# Side-chain swaps in a nanobody against an Archangiaceae PBS lyase

The nanobody covers a surface made mostly of β-strands on a PBS lyase from Archangiaceae, reaching onto nearby loops and a short stretch of helix. Charged and polar side chains lie among hydrophobic ones across this face. All structures and outcomes described here are computed, and none has been tested in the laboratory.

Target sequence: MRHSVKRCALSLIALLSWGAASTTLAQVDSRTASLSRQLGQGMEPGARSRAASGLGASDDPEALGPLCEGLKDTSEQVRAAAAQALGVLKEVAGVECLKARKGEPDSAARAAILASLKTLQSLKEQPPRFYVQLVDVKDRTGQLSPEVLRFTEARMRRKLSQMGAMVAPVRENKAAAQGVLRKYGVRGFRLQAEIHDTESGGLQVTMACISYPDQTLLGDVELHAAGAKPEDLLKVLAPRIIEEAADTFEWDT

Starting nanobody: QVQLVESGGGSVQAGGSLRLSCAASGSTLSRYNMAWFRQAPGKGREGVAVILADPFYADAVKGRFTISQDNAKNTLYLQMNSLKPEDTAMYYCAALRASGRRNPLDNTGSVAYWGQGTQVTVSS

A model of the two together, with the target as the first chain:
Amino acid sequence: MRHSVKRCALSLIALLSWGAASTTLAQVDSRTASLSRQLGQGMEPGARSRAASGLGASDDPEALGPLCEGLKDTSEQVRAAAAQALGVLKEVAGVECLKARKGEPDSAARAAILASLKTLQSLKEQPPRFYVQLVDVKDRTGQLSPEVLRFTEARMRRKLSQMGAMVAPVRENKAAAQGVLRKYGVRGFRLQAEIHDTESGGLQVTMACISYPDQTLLGDVELHAAGAKPEDLLKVLAPRIIEEAADTFEWDT
Amino acid sequence: QVQLVESGGGSVQAGGSLRLSCAASGSTLSRYNMAWFRQAPGKGREGVAVILADPFYADAVKGRFTISQDNAKNTLYLQMNSLKPEDTAMYYCAALRASGRRNPLDNTGSVAYWGQGTQVTVSS
Repeated sequence: MRHSVKRCALSLIALLSWGAASTTLAQVDSRTASLSRQLGQGMEPGARSRAASGLGASDDPEALGPLCEGLKDTSEQVRAAAAQALGVLKEVAGVECLKARKGEPDSAARAAILASLKTLQSLKEQPPRFYVQLVDVKDRTGQLSPEVLRFTEARMRRKLSQMGAMVAPVRENKAAAQGVLRKYGVRGFRLQAEIHDTESGGLQVTMACISYPDQTLLGDVELHAAGAKPEDLLKVLAPRIIEEAADTFEWDT
Repeated sequence: QVQLVESGGGSVQAGGSLRLSCAASGSTLSRYNMAWFRQAPGKGREGVAVILADPFYADAVKGRFTISQDNAKNTLYLQMNSLKPEDTAMYYCAALRASGRRNPLDNTGSVAYWGQGTQVTVSS
């Protein structure tokens, strides 16, 4: 109930409604693709460093691969920027590429690697705040491709991870799930999302929240949006419905 | 606008089966989560079953009733097996809005549209 930062993010929908001329899901992340290309192929170290910083700030899990490659850049400025960006992105999987960078000769780049390793290792070692089983998103519109649904689910999963969720496997017996809950002293939730048309020609996402593993229906929440292509609407709605569920059902209390 | 019309009610002996149908107007099934409620004589309306992504059931009907929908036919169904006299009620099709922090089956306030109802009578 106290994560009202999402309510202030209504400006994201306004930005998408006016700026997105040619967006698929690859197009939905066209800024990430552009920055990745600039980081990998840009002629100037300064431009590559700015691209690395932009990728770190993008909050896009697809930035991880390009940033890990940036650790091998010929410019120490770019290597330092890539290392710092990995820490800002806060993808724990970045630990692997940062560790693999051995013998960094530049002191600023080495310091950035060590600082980002410390940040990501600390996140990796934090106990989970809750345990979540995320069910495949159901399309009630009949108009969304499997690829759009898969990327929507990935955005939901990333938001859950950012909030400190441990994601439960799709097949797990009740005793195993209960063991995880006892080990970490956390609550478990099963989340079921559906996408509906609206009368205004937009989309509505509903999310049922179920206690897990006992499977008691706790309730459901909904958000709606319009004024952009379905893919662009879901880019915003996916993380927001997770935040709305967490707030409504008080996951971290 | 939204119209929900139930059919398939009737009288049956205990242990019998009935299948209820709810014909929905236009795009209702693509726009709303659907549910069945019932009202026994002298009682309030209570939730029977809802389709969210998976179906959920009231405890009294679990294992005996099955909710389903056919989006191509714009129709919601309730298959009722092993019927008991306690199942005697007027059965209503419902289109829902989100219930928030409350189980939709316990929250008639989240119902956006009701059908007219169909009577089910189960005799001993």

Residues are numbered sequentially along each chain, with no antibody numbering scheme. Each variant is made from the best design so far and compared with it.

## G100A

Binder Gly100, in CDR3, forms a backbone-to-backbone hydrogen bond with target Asp220. The swap to alanine gives a far poorer predicted binder and is dropped. The variant has no reliable pose, so its contacts cannot be read. Glycine permits close approaches and backbone angles that other residues disfavor, and even a methyl group may disturb this pairing.

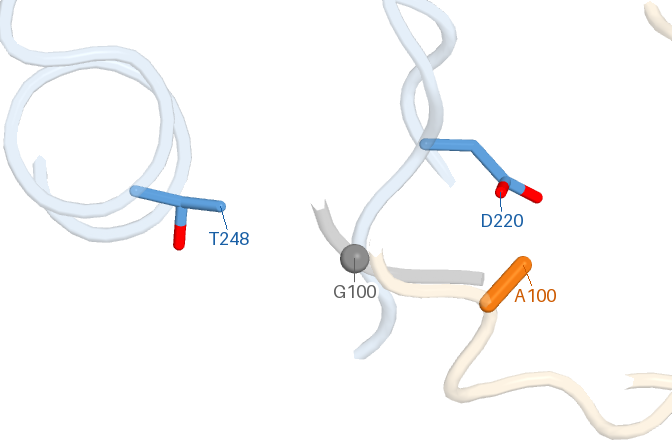
G100A laid onto the earlier pose beside target Asp220 and Thr248, with the old side chain gray, the new one orange and target residues blue, as in all close-ups. In every panel, a dashed line is a polar contact in that particular model; a bond that most other predictions lack is treated as absent in the text.

## N103Y

Asn103 of CDR3 rests against target Leu217. With tyrosine in its place, computed binding goes down sharply, and Asn103 stays. No dependable placement of the nanobody emerges. An aromatic ring could in principle suit a leucine neighbor, but it may need more room than this site offers.

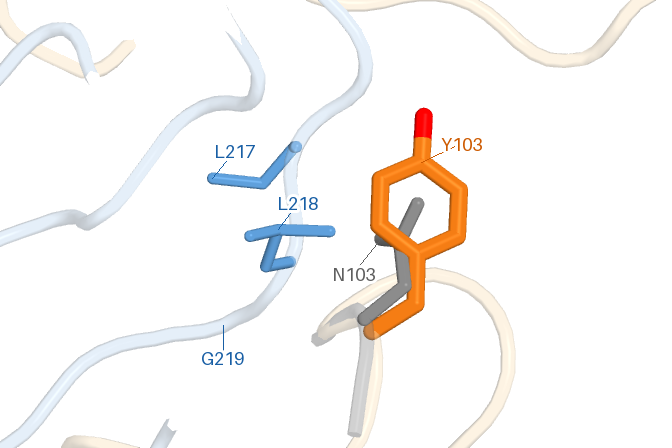
N103Y with target Leu217, Leu218 and Gly219.

## S99L

Binder Ser99, also in CDR3, makes a backbone hydrogen bond to target Asp220. The leucine variant is a much poorer predicted binder and is set aside. Its position on the target is uncertain. A bulky nonpolar group is plausibly a poor neighbor for the aspartate, where serine is small and easily solvated.

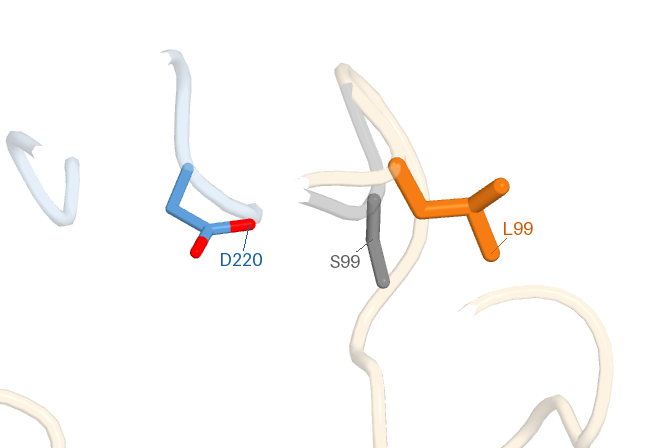
S99L with target Asp220.

## N103F

This swap replaces binder Asn103, which lies on target Leu217, with phenylalanine. Computed binding falls steeply, and the swap is not kept. The pose is again unresolved. Since both aromatic residues fare badly, the tyrosine hydroxyl is unlikely to be the cause, and ring bulk or loss of the asparagine amide is more probable.

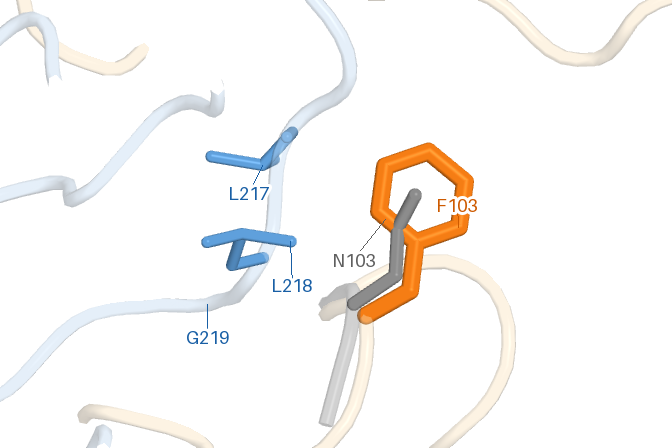
N103F with target Leu217, Leu218 and Gly219.

## F56S/A98T

Binder Phe56, in CDR2, lies against target Ile210 and Leu217. Binder Ala98, in CDR3, contacts target Asp220, Val221 and Glu222, with a backbone hydrogen bond to the last. The double variant is a far poorer predicted binder, and neither swap is carried forward. It yields no trustworthy complex. Serine may uncover a hydrophobic patch, or the branched threonine may crowd the strand, but the two effects cannot be separated.

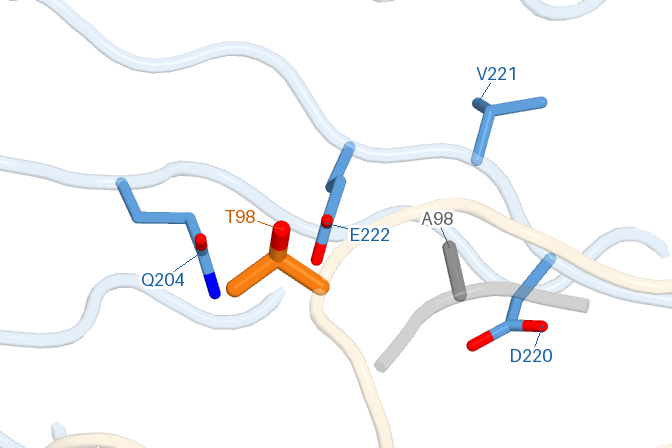
A98T laid onto the earlier pose, with target Gln204, Asp220, Val221 and Glu222.

## Y32N

Tyr32 of CDR1 only grazes target His196 and Glu199. Swapping it for asparagine sends computed binding far down, so the tyrosine remains. The nanobody cannot be placed with confidence, and the faint original contacts do not explain so large a loss.

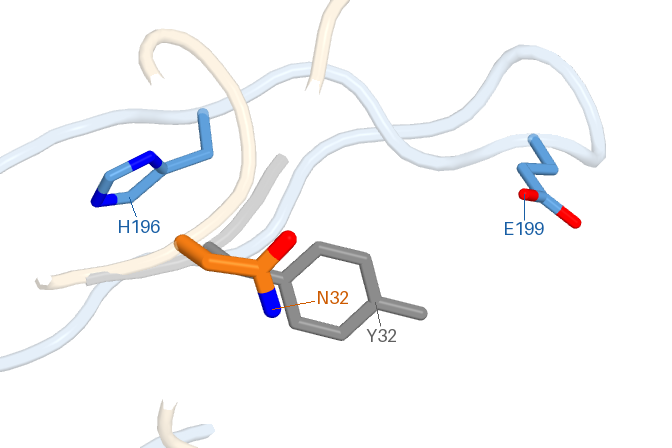
Y32N with target His196 and Glu199.

## Y32D

Here aspartate replaces binder Tyr32 at its light contact with target His196 and Glu199. This is also a much poorer predicted binder, and it is discarded. No credible pose is found. Repulsion from Glu199 cannot account for the similar result with neutral asparagine, so the ring may instead help support the nanobody's own loops.

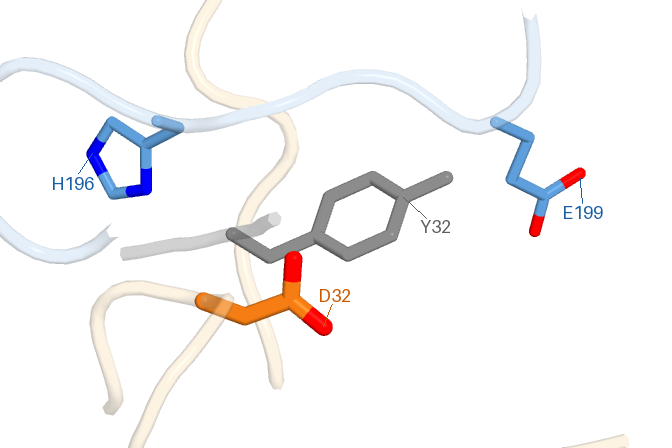
Y32D with target His196 and Glu199.

## G100N

Asparagine takes the place of binder Gly100, the backbone partner of target Asp220. Computed binding drops a long way, and glycine is retained. The binding geometry is undetermined. Asparagine tolerates some backbone angles typical of glycine yet fares badly like alanine, which suggests there may be little room for any side chain.

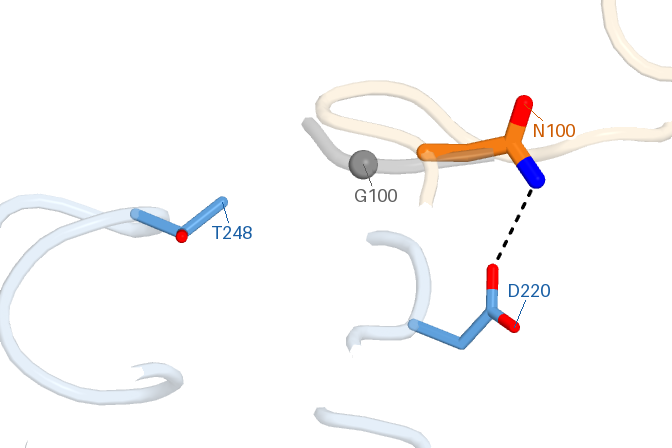
G100N with target Asp220 and Thr248.

## S30Y/G100D

Binder Ser30, in CDR1, makes backbone hydrogen bonds with target His196 and Asp197, while binder Gly100 pairs with target Asp220. Together the swaps make a far poorer predicted binder, and both are dropped. There is no reliable complex to inspect. Losing the glycine could be enough, given the single swaps there, so the effect of Tyr30 is unknown.

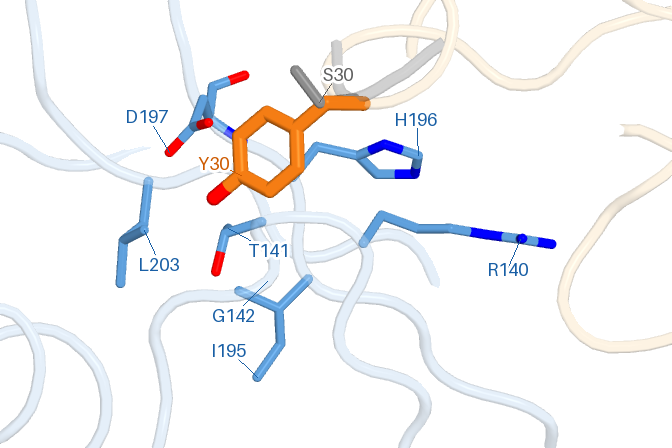
S30Y laid onto the earlier pose, with target residues including Arg140, His196, Asp197 and Leu203.

## S30Y/G100I

Tyrosine again replaces binder Ser30, by target His196 and Asp197, and isoleucine replaces binder Gly100, by target Asp220. Computed binding goes down heavily, leaving the starting nanobody as the best design so far. The pose remains uncertain. Every variant lacking Gly100 has fared badly, whatever the replacement's chemistry, which points to a need for glycine and leaves Tyr30 unjudged.

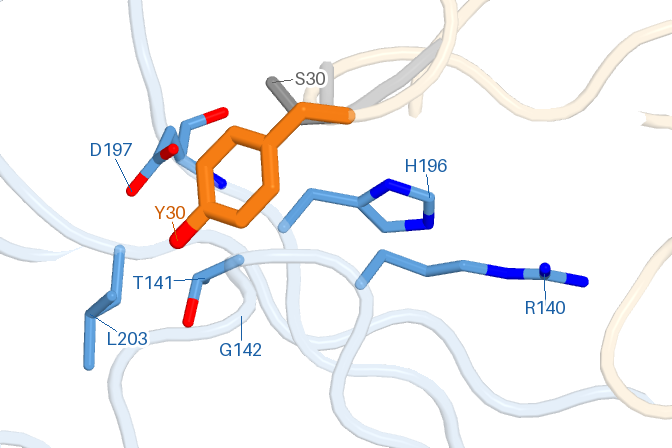
S30Y laid onto the earlier pose, with target residues including Arg140, Thr141, His196 and Asp197.

## R101P

Arg101 of CDR3 lies against target Thr248, Phe249 and Glu250, forming a salt bridge with the glutamate. The proline variant is a better predicted binder and becomes the best design so far.

Pro101 keeps the contacts with Thr248 and Phe249 but loses Glu250, and binder Arg102 gains a backbone-to-backbone hydrogen bond with target Leu218. Proline restricts the backbone and may hold CDR3 in a shape that pairs well with the target strand. That appears to outweigh the salt bridge, a kind of contact that often contributes little when exposed to water.

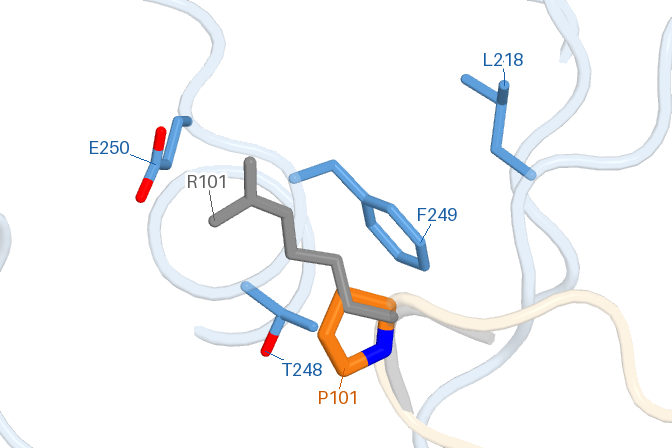
R101P with target Leu218, Thr248, Phe249 and Glu250.

## V50L/L52F

In CDR2, Val50 just brushes target Leu217, and Leu52 sits against target Ala208 and Leu217. With both swaps, computed binding goes up, and the pair is carried forward alongside Pro101.

Leu50 now packs against Leu217. Phe52 covers Ala208 and Leu217, extends to target Asp220 and has a backbone hydrogen bond to target Arg140. Binder Asp54 gains hydrogen bonds to target Gln192, while binder Ala53 loses its packing against target Glu194. The larger side chains probably fill the space around Leu217 more completely, although neither swap can be credited alone.

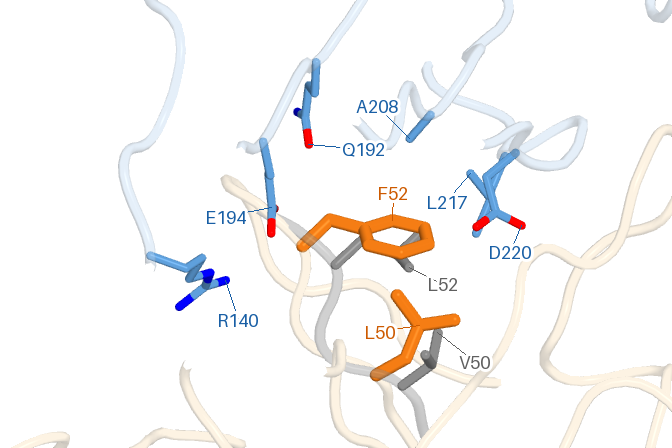
V50L/L52F with target Arg140, Gln192, Glu194, Ala208, Leu217 and Asp220.

## A53I

Binder Ala53, in CDR2, touches target Gln192 and makes backbone hydrogen bonds to it and to target Glu194. Isoleucine gives a better predicted binder, which takes over as the best design so far.

Ile53 preserves those interactions and adds packing against target Val135, Lys138 and Glu194. It likely fills space that alanine leaves open, meeting the valine and the aliphatic portions of the charged side chains.

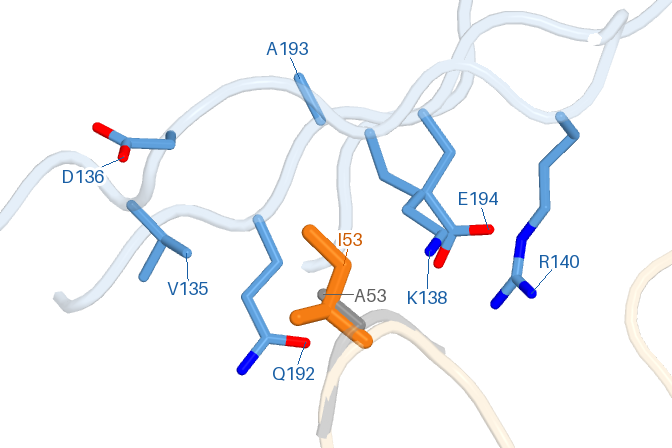
A53I with target residues including Val135, Lys138, Gln192 and Glu194.

## D54L

Asp54 of CDR2 forms a salt bridge with target Arg190, and both packs against and hydrogen-bonds to target Gln192. On swapping it for leucine, computed binding goes down greatly, so aspartate is kept.

Leu54 makes only glancing contact with either residue. Binder Phe52 trades its backbone hydrogen bond to target Arg140 for one to Gln192, binder Leu29 gains one to Arg140, and binder Ile53 loses contact with target Val135. Leucine is similar to aspartate in shape but cannot supply its charge or side-chain hydrogen bonds, which probably anchor CDR2.

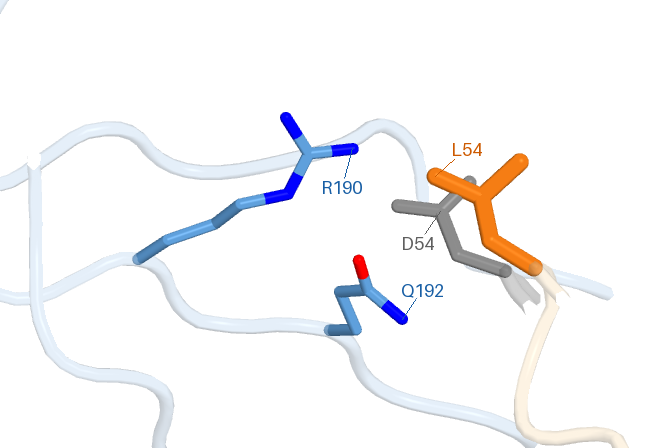
D54L with target Arg190 and Gln192.

## The final design

The best design overall carries V50L/L52F/A53I/R101P. It is a far better predicted binder than the starting nanobody, and its interface is modelled with confidence.

Final nanobody: QVQLVESGGGSVQAGGSLRLSCAASGSTLSRYNMAWFRQAPGKGREGVALIFIDPFYADAVKGRFTISQDNAKNTLYLQMNSLKPEDTAMYYCAALRASGPRNPLDNTGSVAYWGQGTQVTVSS

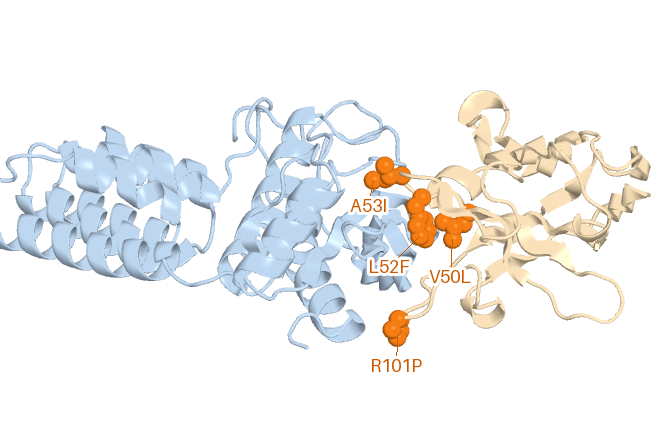
The final complex, with the target pale blue, the binder pale orange and side chains that differ from the start as orange spheres.

## What this target wants from a binder

The predictions favor a CDR3 that hydrogen-bonds through its backbone along target Leu218 to Glu222. Glycine at binder position 100 appears most suitable, with small Ser99 and Ala98 before it and a rigid proline at 101 against target Thr248 and Phe249. Binder Asn103 and Pro104 rest on target Leu217.

In CDR2, they favor sizeable hydrophobic side chains. Leu50, Phe52 and Phe56 gather around target Leu217, Ala208 and Ile210, while Ile53 reaches target Val135 and Lys138. Position 54 is best served by aspartate, facing target Arg190 and Gln192. CDR1 completes the modelled interface through Ser30, Arg31 and Asn33, along target Glu194 to Glu199.

The predictions argue against any side chain at binder position 100, leucine at 99 or 54, aromatic rings at 103, small polar replacements for Tyr32, and the F56S/A98T pair.